Designing a nanobody against a putative pre-16S rRNA nuclease

The target is a putative pre-16S rRNA nuclease from a Candidatus Saccharibacteria bacterium.

Target sequence: MEAKEILGLDLGAERTGIARASNVARLAEPLMSVPTKDAISTIRKYTSEHKVEAIAIGLPRNLSGEETKQTQWVREWTDKAKQKLAIPAYWQDEATTSLLAEAKIQNSKFKIQNVDEHSLAAAILLQDFLDGAEADRMAV

Starting nanobody, numbered sequentially along its chain: EVQLVESGGGLVQAGESLRLSCAASGSTFGILAMGWYRQPPGKQREGVAAIILGVATAYAESVKGRFAISKANAKNTVYLQMNSLRPEDTAVYYCKVIQGRRDYWGQGTQVTVSS

In silico complex, binder last:
């Protein structure tokens, strides 16, 4: 059986983190970060070179689990993007993962070394997506 | 459920070193991160160092260059090497493990650095 990949996306206003996992090994890893304006073209190039079966897209919420202006922006961006992507997309709720909160704290005294912060955030949400039940996936 | 056993704390003089260890046991599959937090006297608990997804390390700026985190994968054990200790490093140090969507905390170990 040929292995397929699952991508994770951590959308930001200026930069988007991208992560990948094999659907066989199911271990998420950071892949890259790009300017958000280039995210769709980057994904399309990647999917032309790799077999990708799904994309998990992070849905950000504040630490209290409430939707924010960023949440609304992510939803609007995704509505436009899904029409240009030929693969299934699913939401992954970011508020339920404490590591994502720590990774995204810009003024934190706790700095991530040796790995791009945006791609790491994408890998964390992708791993949570992979560890979840497929029946609980929320299609975009 | 993950159970955490911390060791290595104690009383030392400024400039000396300590090595903390934290062994995770029980249901250790799916651990996303392991690391250390500390709570200085009268202050909030703060992050010190972590290993995330086995590929990324994170350090508080105040300890960068003095502390080093490492993991012995065969033992599910994380270590914190603390060099050039200062009185302001005095705190209760807590091991933290993130597994799935749950945080697990150790009981804490006291580190006291005298001048």
């Amino acid at each position: 059986m040929e292995a397929k990949e699952i991508l994770g996306l951590d959308l930001g206003a200026e930069r988007t983190g991208i992560a990948r996992a094999s659907n066989v090994a199911r271990l998420a890893e950071p892949l890259m970060s790009v300017p958000t304006k280039d995210a769709i073209s980057t994904i399309r190039k990647y999917t032309s070179e790799h077999k990708v079966e799904a994309i998990a897209i992070g849905l950000p919420r504040n630490l209290s689990g409430e939707e924010t202006k960023q949440t609304q922006w992510v939803r609007e961006w995704t509505d436009k993007a899904k029409q240009k992507l030929a693969i299934p997309a699913y939401w992954q709720d970011e508020a339920t993962t404490s590591l994502l909160a720590e990774a995204k704290i810009q003024n934190s005294k706790f700095k991530i070394q040796n790995v791009d912060e945006h791609s790491l955030a994408a890998a964390i949400l992708l791993q949570d997506f992979l560890d979840g039940a497929e029946a609980d996936r929320m299609a975009v | 459920e993950v159970q955490l056993v911390e060791s290595g704390g104690g009383l030392v003089q400024a400039g000396e070193s300590l090595r903390l260890s934290c062994a995770a046991s029980g249901s250790t599959f799916g651990i996303l991160a392991m690391g250390w937090y500390r709570q200085p006297p009268g202050k909030q608990r703060e992050g010190v160092a972590a290993i995330i997804l086995g590929v990324a390390t994170a350090y508080a700026e105040s300890v960068k260059g003095r502390f080093a985190i490492s993991k012995a994968n065969a033992k599910n054990t994380v270590y914190l090497q603390m060099n050039s200790l200062r009185p302001e490093d005095t705190a209760v140090y807590y091991c933290k493990v993130i597994q799935g969507r749950r945080d697990y905390w150790g009981q804490g170990t006291q580190v006291t650095v005298s001048s």

All structures and binding effects described here are computed, and none has been measured.

Step 1. With the starting nanobody as the reference, what do I52Y and R101T do?

Prediction: The variant binds more weakly. In the reference, I52 in CDR2 rests against the target's L120 and I124, while R101 in CDR3 touches target T96 and forms a salt bridge with target D128. Tyrosine may crowd the former site, and threonine lacks arginine's reach and charge. The new pose is uncertain, so both explanations are inferences.

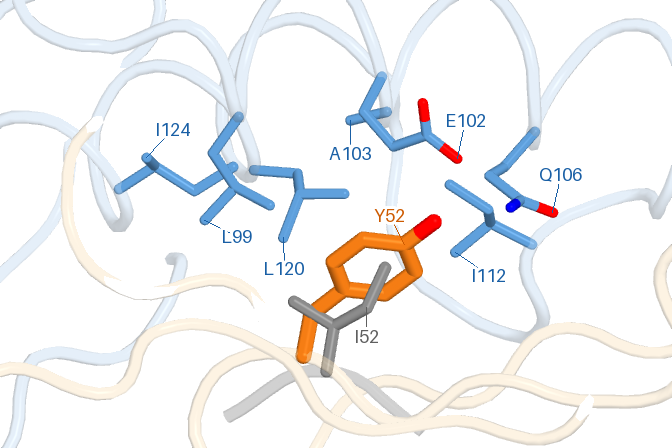
I52Y is shown near target L120 and I124, with the old side chain gray, the new one orange and target residues blue. Throughout, dashed lines are the polar contacts of just the one model drawn; a bond that most other predictions lack is treated as absent in the text.

Step 2. How does a variant with L53I, A56E and A58D fare?

Prediction: It ranks far lower. These CDR2 positions meet largely nonpolar parts of the target: L53 lies against A123, I124 and Q127, A56 against V115 and L120, and A58 against F110 and I112. Burying acidic groups there would be costly, though no reliable pose emerges to confirm this.

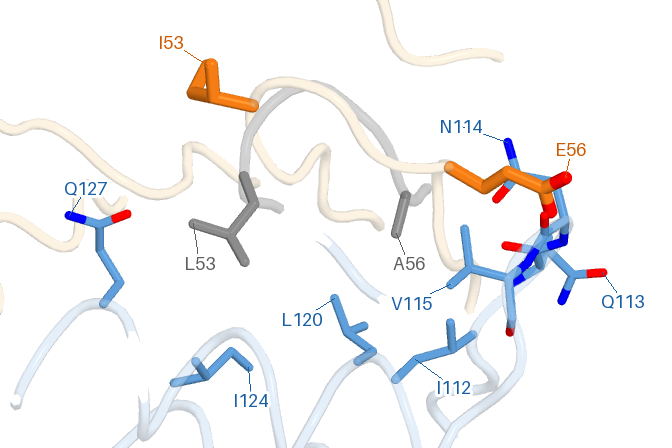
L53I and A56E are overlaid on the earlier design's pose near target V115, L120, I124 and Q127.

Step 3. What follows from I52P with L53I?

Prediction: Binding is greatly impaired. Both original residues cover the target helix around I124. Proline removes a backbone NH and may distort CDR2, while isoleucine branches closer to the backbone than leucine does. The variant's contacts cannot be assigned.

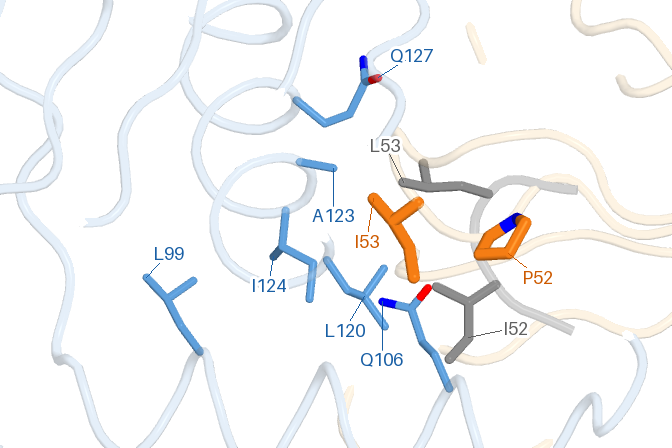
I52P and L53I appear beside target L120, A123, I124 and Q127.

Step 4. How do A50D, A58V and R101Y compare with the reference?

Prediction: Together they are very harmful, and the pose is unresolved. The nanobody's A50 and A58 both touch target F110, whose aromatic ring is a poor partner for aspartate. Tyrosine at 101 also gives up the charge that pairs with target D128.

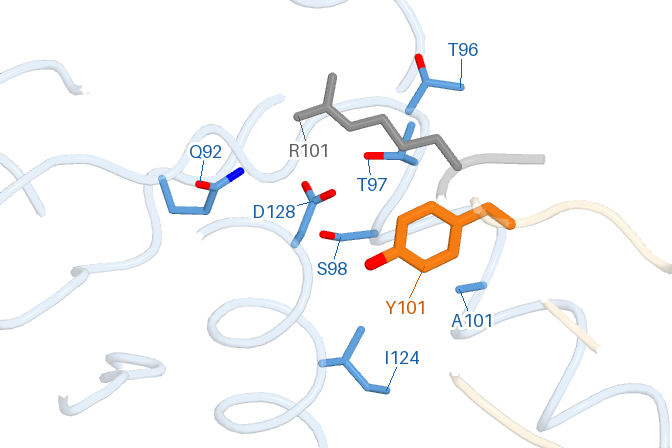
R101Y is drawn with target T96, T97 and D128.

Step 5. What is the effect of I52M, A58L and R101M?

Prediction: The variant underperforms in silico, with no dependable pose. Positions 52 and 58 stay nonpolar, but their new shapes may fit less well against target L120, I124 and F110. Methionine at 101 keeps much of arginine's length without its positive charge.

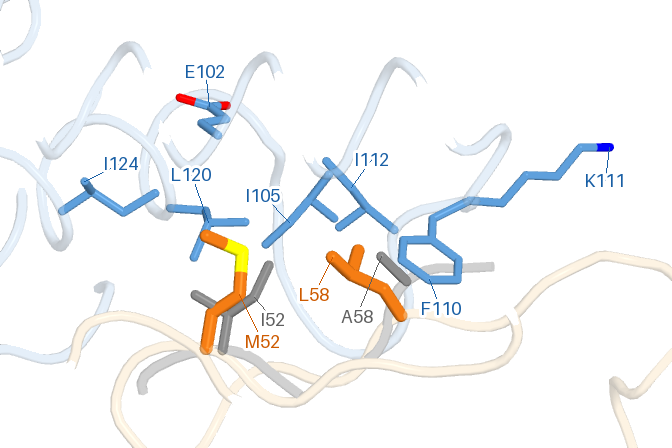
I52M and A58L are shown among target F110, I112, L120 and I124.

Step 6. Where does a design with L53W and I98L rank?

Prediction: It ranks much lower. Tryptophan is far bulkier than the leucine lying against target A123 and I124, and I98L reshapes the CDR3 side chain touching target L99. Either could spoil the fit, but the modelled pose is too uncertain to tell.

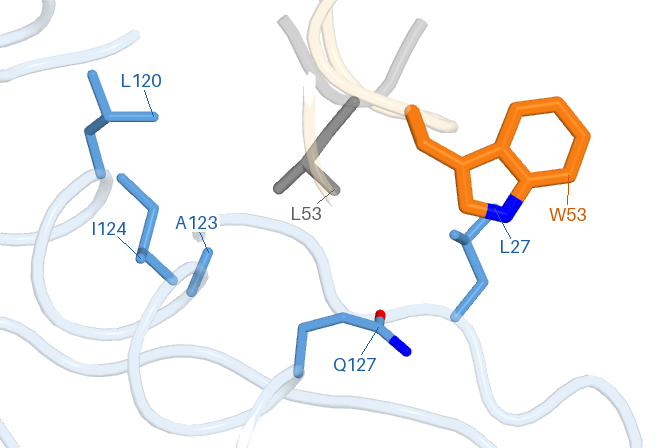
L53W appears near target A123, I124 and Q127.

Step 7. What happens with A33I, A56T and Y59W?

Prediction: They impair binding. A33 in CDR1 only grazes target L99, and A56 touches target V115 and L120. Y59 in CDR2 lies against target Q113 and shares a backbone hydrogen bond with target K111. All the replacements are larger, but without a trustworthy pose the cause remains open.

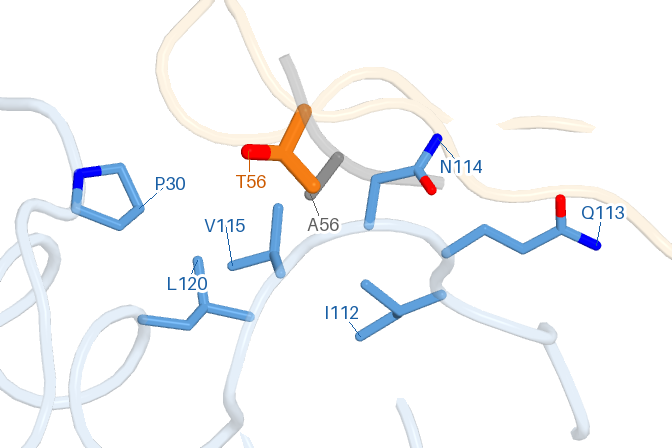
A56T is drawn beside target V115 and L120.

Step 8. How do A50V, L53P and R101M affect the design?

Prediction: It binds much more weakly, and its placement is unclear. Valine adds bulk beside target F110, proline may bend CDR2 where it meets target I124, and methionine cannot form a salt bridge with target D128.

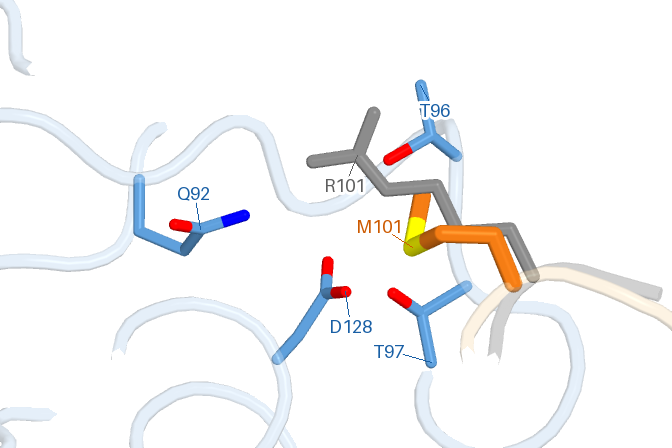
R101M is overlaid on the earlier design's pose near target T96 and D128.

Step 9. What comes of I52L, Y59L and R101M?

Prediction: This combination ranks lower and has no settled pose. Leucine at 59 could keep the backbone bond to target K111 but offers no ring to target Q113. The reshaped contact with target L120 and I124, or the missing charge at 101, could also be responsible.

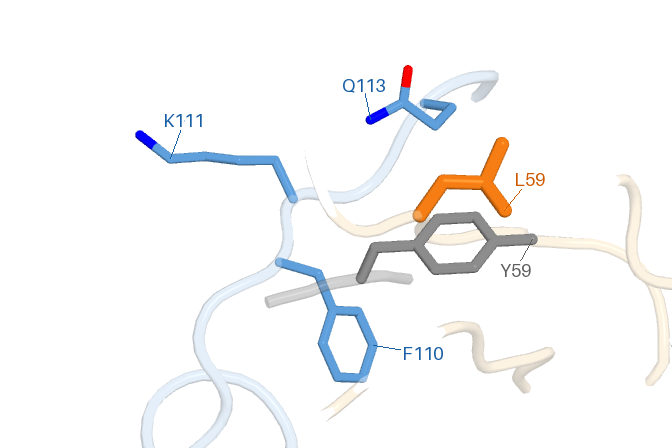
Y59L is shown with target F110, K111 and Q113.

Step 10. What do F29S and T57E do?

Prediction: The variant binds more tightly and becomes the reference. In CDR2, E57 keeps threonine's backbone hydrogen bonds to target Q113 and N114 and also settles against N114. Position 29 in CDR1 has no lasting target contact before or after. The nanobody's R101 loses its salt bridge to target D128, so the contacts only partly explain the gain.

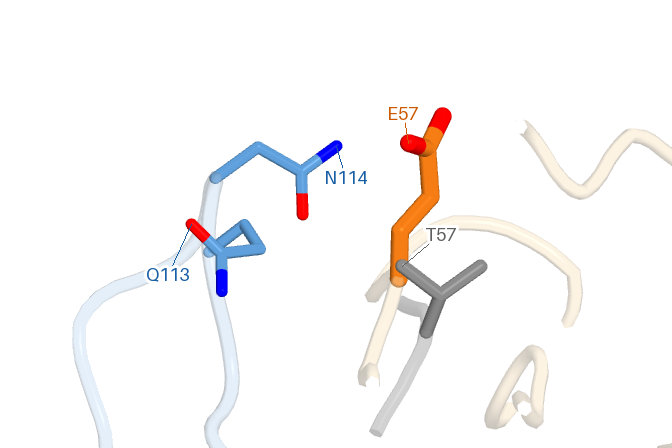
T57E appears beside target Q113 and N114.

Step 11. How does the pair A56Y and A58I fare?

Prediction: It is harmless, ranking about level, and is not carried forward. Y56 keeps alanine's contacts with target V115 and L120 and reaches P30, while I58 keeps target F110 but loses I112. The pose shifts: framework Y37 gains a hydrogen bond to target E102, while the backbone bonds from V55 to target N114 and from E57 to target Q113 disappear. Larger residues can therefore fit here, with gains and losses apparently cancelling.

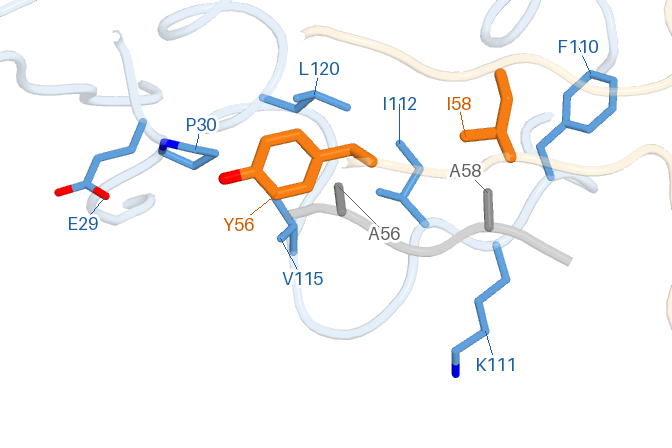
A56Y and A58I are drawn among target P30, F110, I112, V115 and L120.

Step 12. What is the effect of G30R, L32Y and G100R?

Prediction: They greatly improve binding, and this design becomes the reference. In CDR1, R30 replaces a glycine with no stable contact, lying against target Q127 and forming a salt bridge with target D131. L32 touches target A101 and I124, whereas Y32 rests on target Q127 and D128, hydrogen-bonding to their backbone and to D131.

In CDR3, G100 only brushes target T97, but R100 pairs with the charge of target D128, bonds to its backbone and touches D131. The nanobody's R101 regains its own bridge to D128 and bonds to target T96, although V55 loses its bond to target N114. Positive charges and hydrogen-bond donors plausibly suit this acidic patch, but no single substitution can be credited.

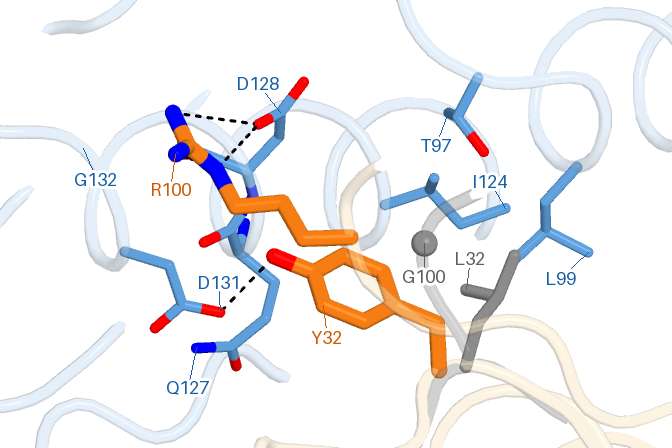
L32Y and G100R are shown with target Q127, D128 and D131.

Step 13. What follows from V55I with R100S?

Prediction: The variant ranks far lower. I55 in CDR2 keeps valine's contact with target P30 and adds E29. S100, however, merely skims target T97, giving up arginine's contacts with target D128 and D131. That loss is the likelier cause, and a new hydrogen bond from Y32 to target D128 does not appear to offset it.

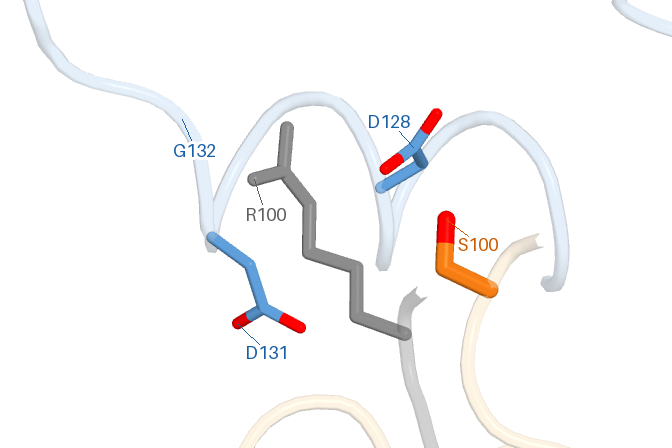
R100S appears near target D128, D131 and G132.

Step 14. How do G54N and R102N compare with the reference?

Prediction: The variant outperforms it in silico and becomes the new reference. Neither position 54 in CDR2 nor 102 in CDR3 holds a steady target contact before or after, so the contacts do not explain the gain. An effect on loop shape is possible.

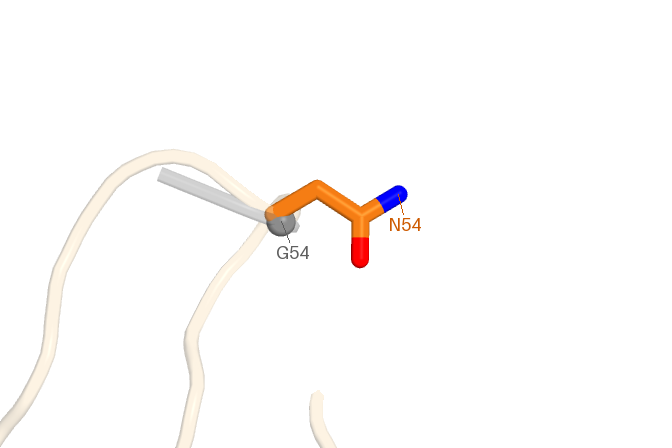
G54N is shown with no target residue close enough to draw.

Step 15. What happens with Y32R and E57L?

Prediction: Binding weakens. R32 forms salt bridges with target D128 and D131 but lacks tyrosine's bonds to the target backbone. Meanwhile R30 loses its bridge to target D131, and R100 its bond to the backbone of target D128. L57 keeps the backbone bond to target Q113 and gains one to N114. Extra positive charge may simply compete with the arginines already present, though E57L could contribute.

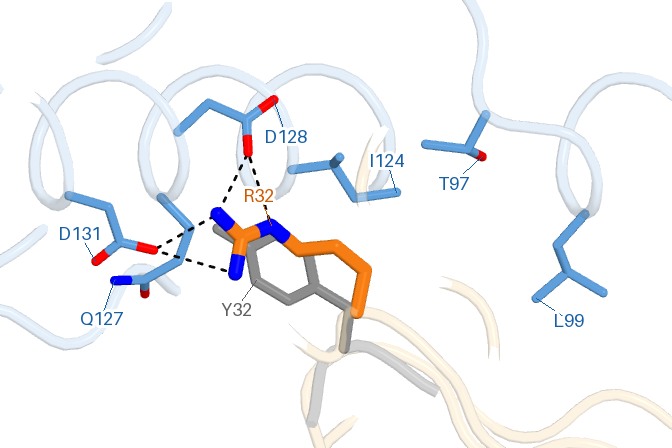
Y32R is drawn beside target Q127, D128 and D131.

Step 16. Where does a design with I98S and R101P rank?

Prediction: It falls far below the reference, with no reliable pose. Serine offers little nonpolar surface to replace I98 against target L99. Proline cannot reproduce R101's hydrogen bonds to target T96 or its salt bridge with target D128, and may also distort CDR3.

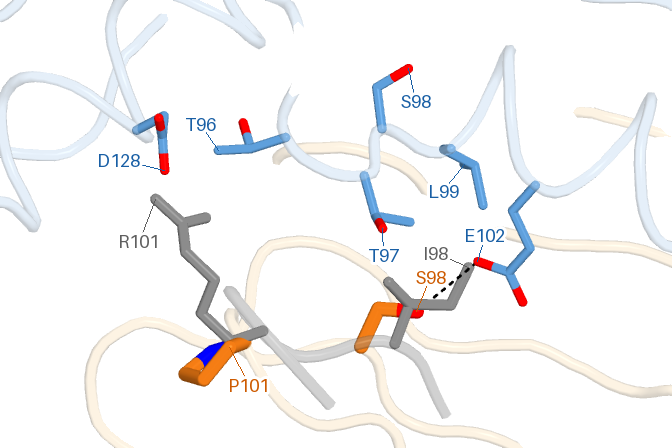
I98S and R101P appear with target T96, L99 and D128.

Step 17. What do Y32H and R100D do?

Prediction: They are strongly harmful. H32 touches target T97, I124 and D128 and hydrogen-bonds to D128, but lacks tyrosine's bonds to D131 and the target backbone. D100 gives up the bridge to target D128 and sits close to target D93, where like charges probably repel. R30 also loses its bridge to target D131.

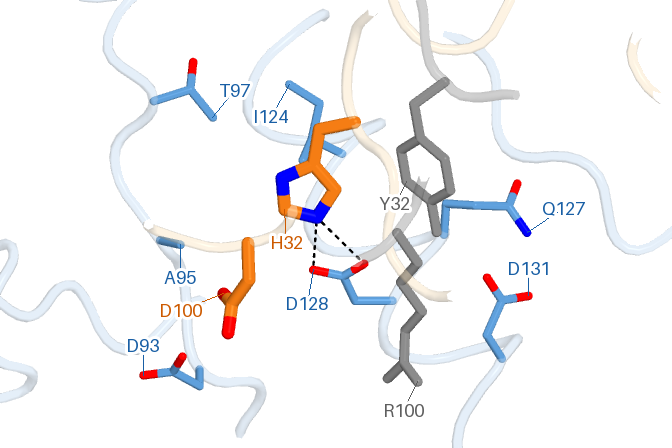
Y32H and R100D are shown among target D93, T97, I124, D128 and D131.

Step 18. How does a variant with Y32W and L53V fare?

Prediction: It binds much more weakly. Tryptophan lacks the hydroxyl that tyrosine offers near target Q127, D128 and D131, and valine may be too short to cover target A123 and I124. The pose is uncertain, and the two effects cannot be separated.

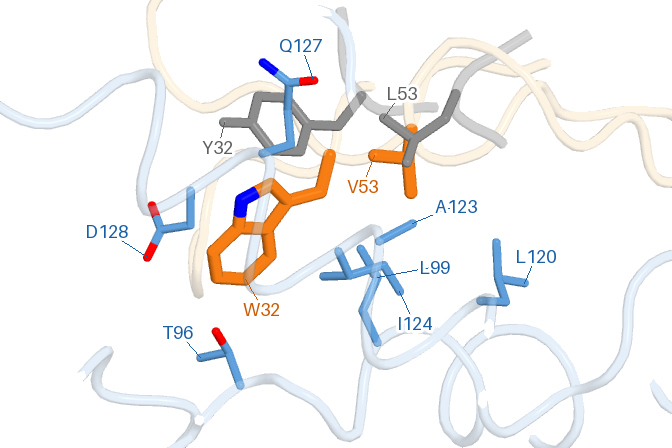
Y32W and L53V are drawn near target A123, I124, Q127 and D128.

The best design overall comes from step 14 and carries F29S, G30R, L32Y, G54N, T57E, G100R and R102N. It ranks far higher than the start, and its interface is predicted with confidence.

Final sequence: EVQLVESGGGLVQAGESLRLSCAASGSTSRIYAMGWYRQPPGKQREGVAAIILNVAEAYAESVKGRFAISKANAKNTVYLQMNSLRPEDTAVYYCKVIQRRNDYWGQGTQVTVSS

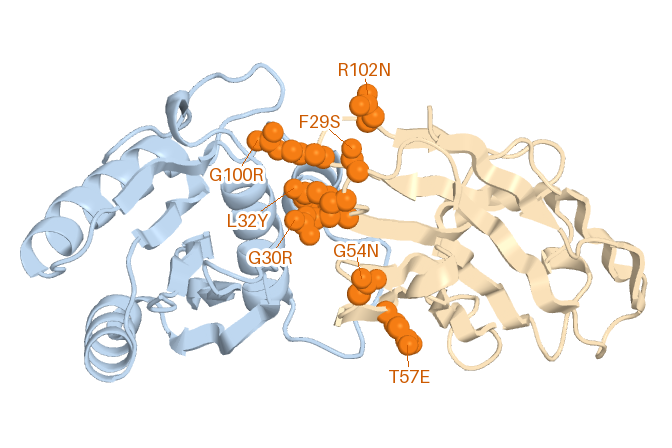
The final complex shows the target in pale blue, the nanobody in pale orange and the side chains that differ from the start as orange spheres.

The predictions favor a binder that combines charge pairing with a close nonpolar fit. The target's acidic D128 and D131 suit arginines at nanobody positions 30, 100 and 101, with tyrosine at 32 supplying a ring and hydrogen bonds. The target's L99, L120, A123 and I124 suit the aliphatic I98, I52 and L53, while its F110, I112 and V115 are met by A58 and A56, where I58 and Y56 together are tolerated. Nanobody E57 and Y59 hold the target's loop at Q113 and K111 through backbone hydrogen bonds.

The predictions disfavor acidic residues against the nonpolar surface or at position 100, prolines at contact positions, and replacing Y32, I52, L53, R100 or R101. Every variant that changes L53 ranks far lower, even with a similar side chain. Because substitutions always come in groups, these preferences remain inferences about individual positions.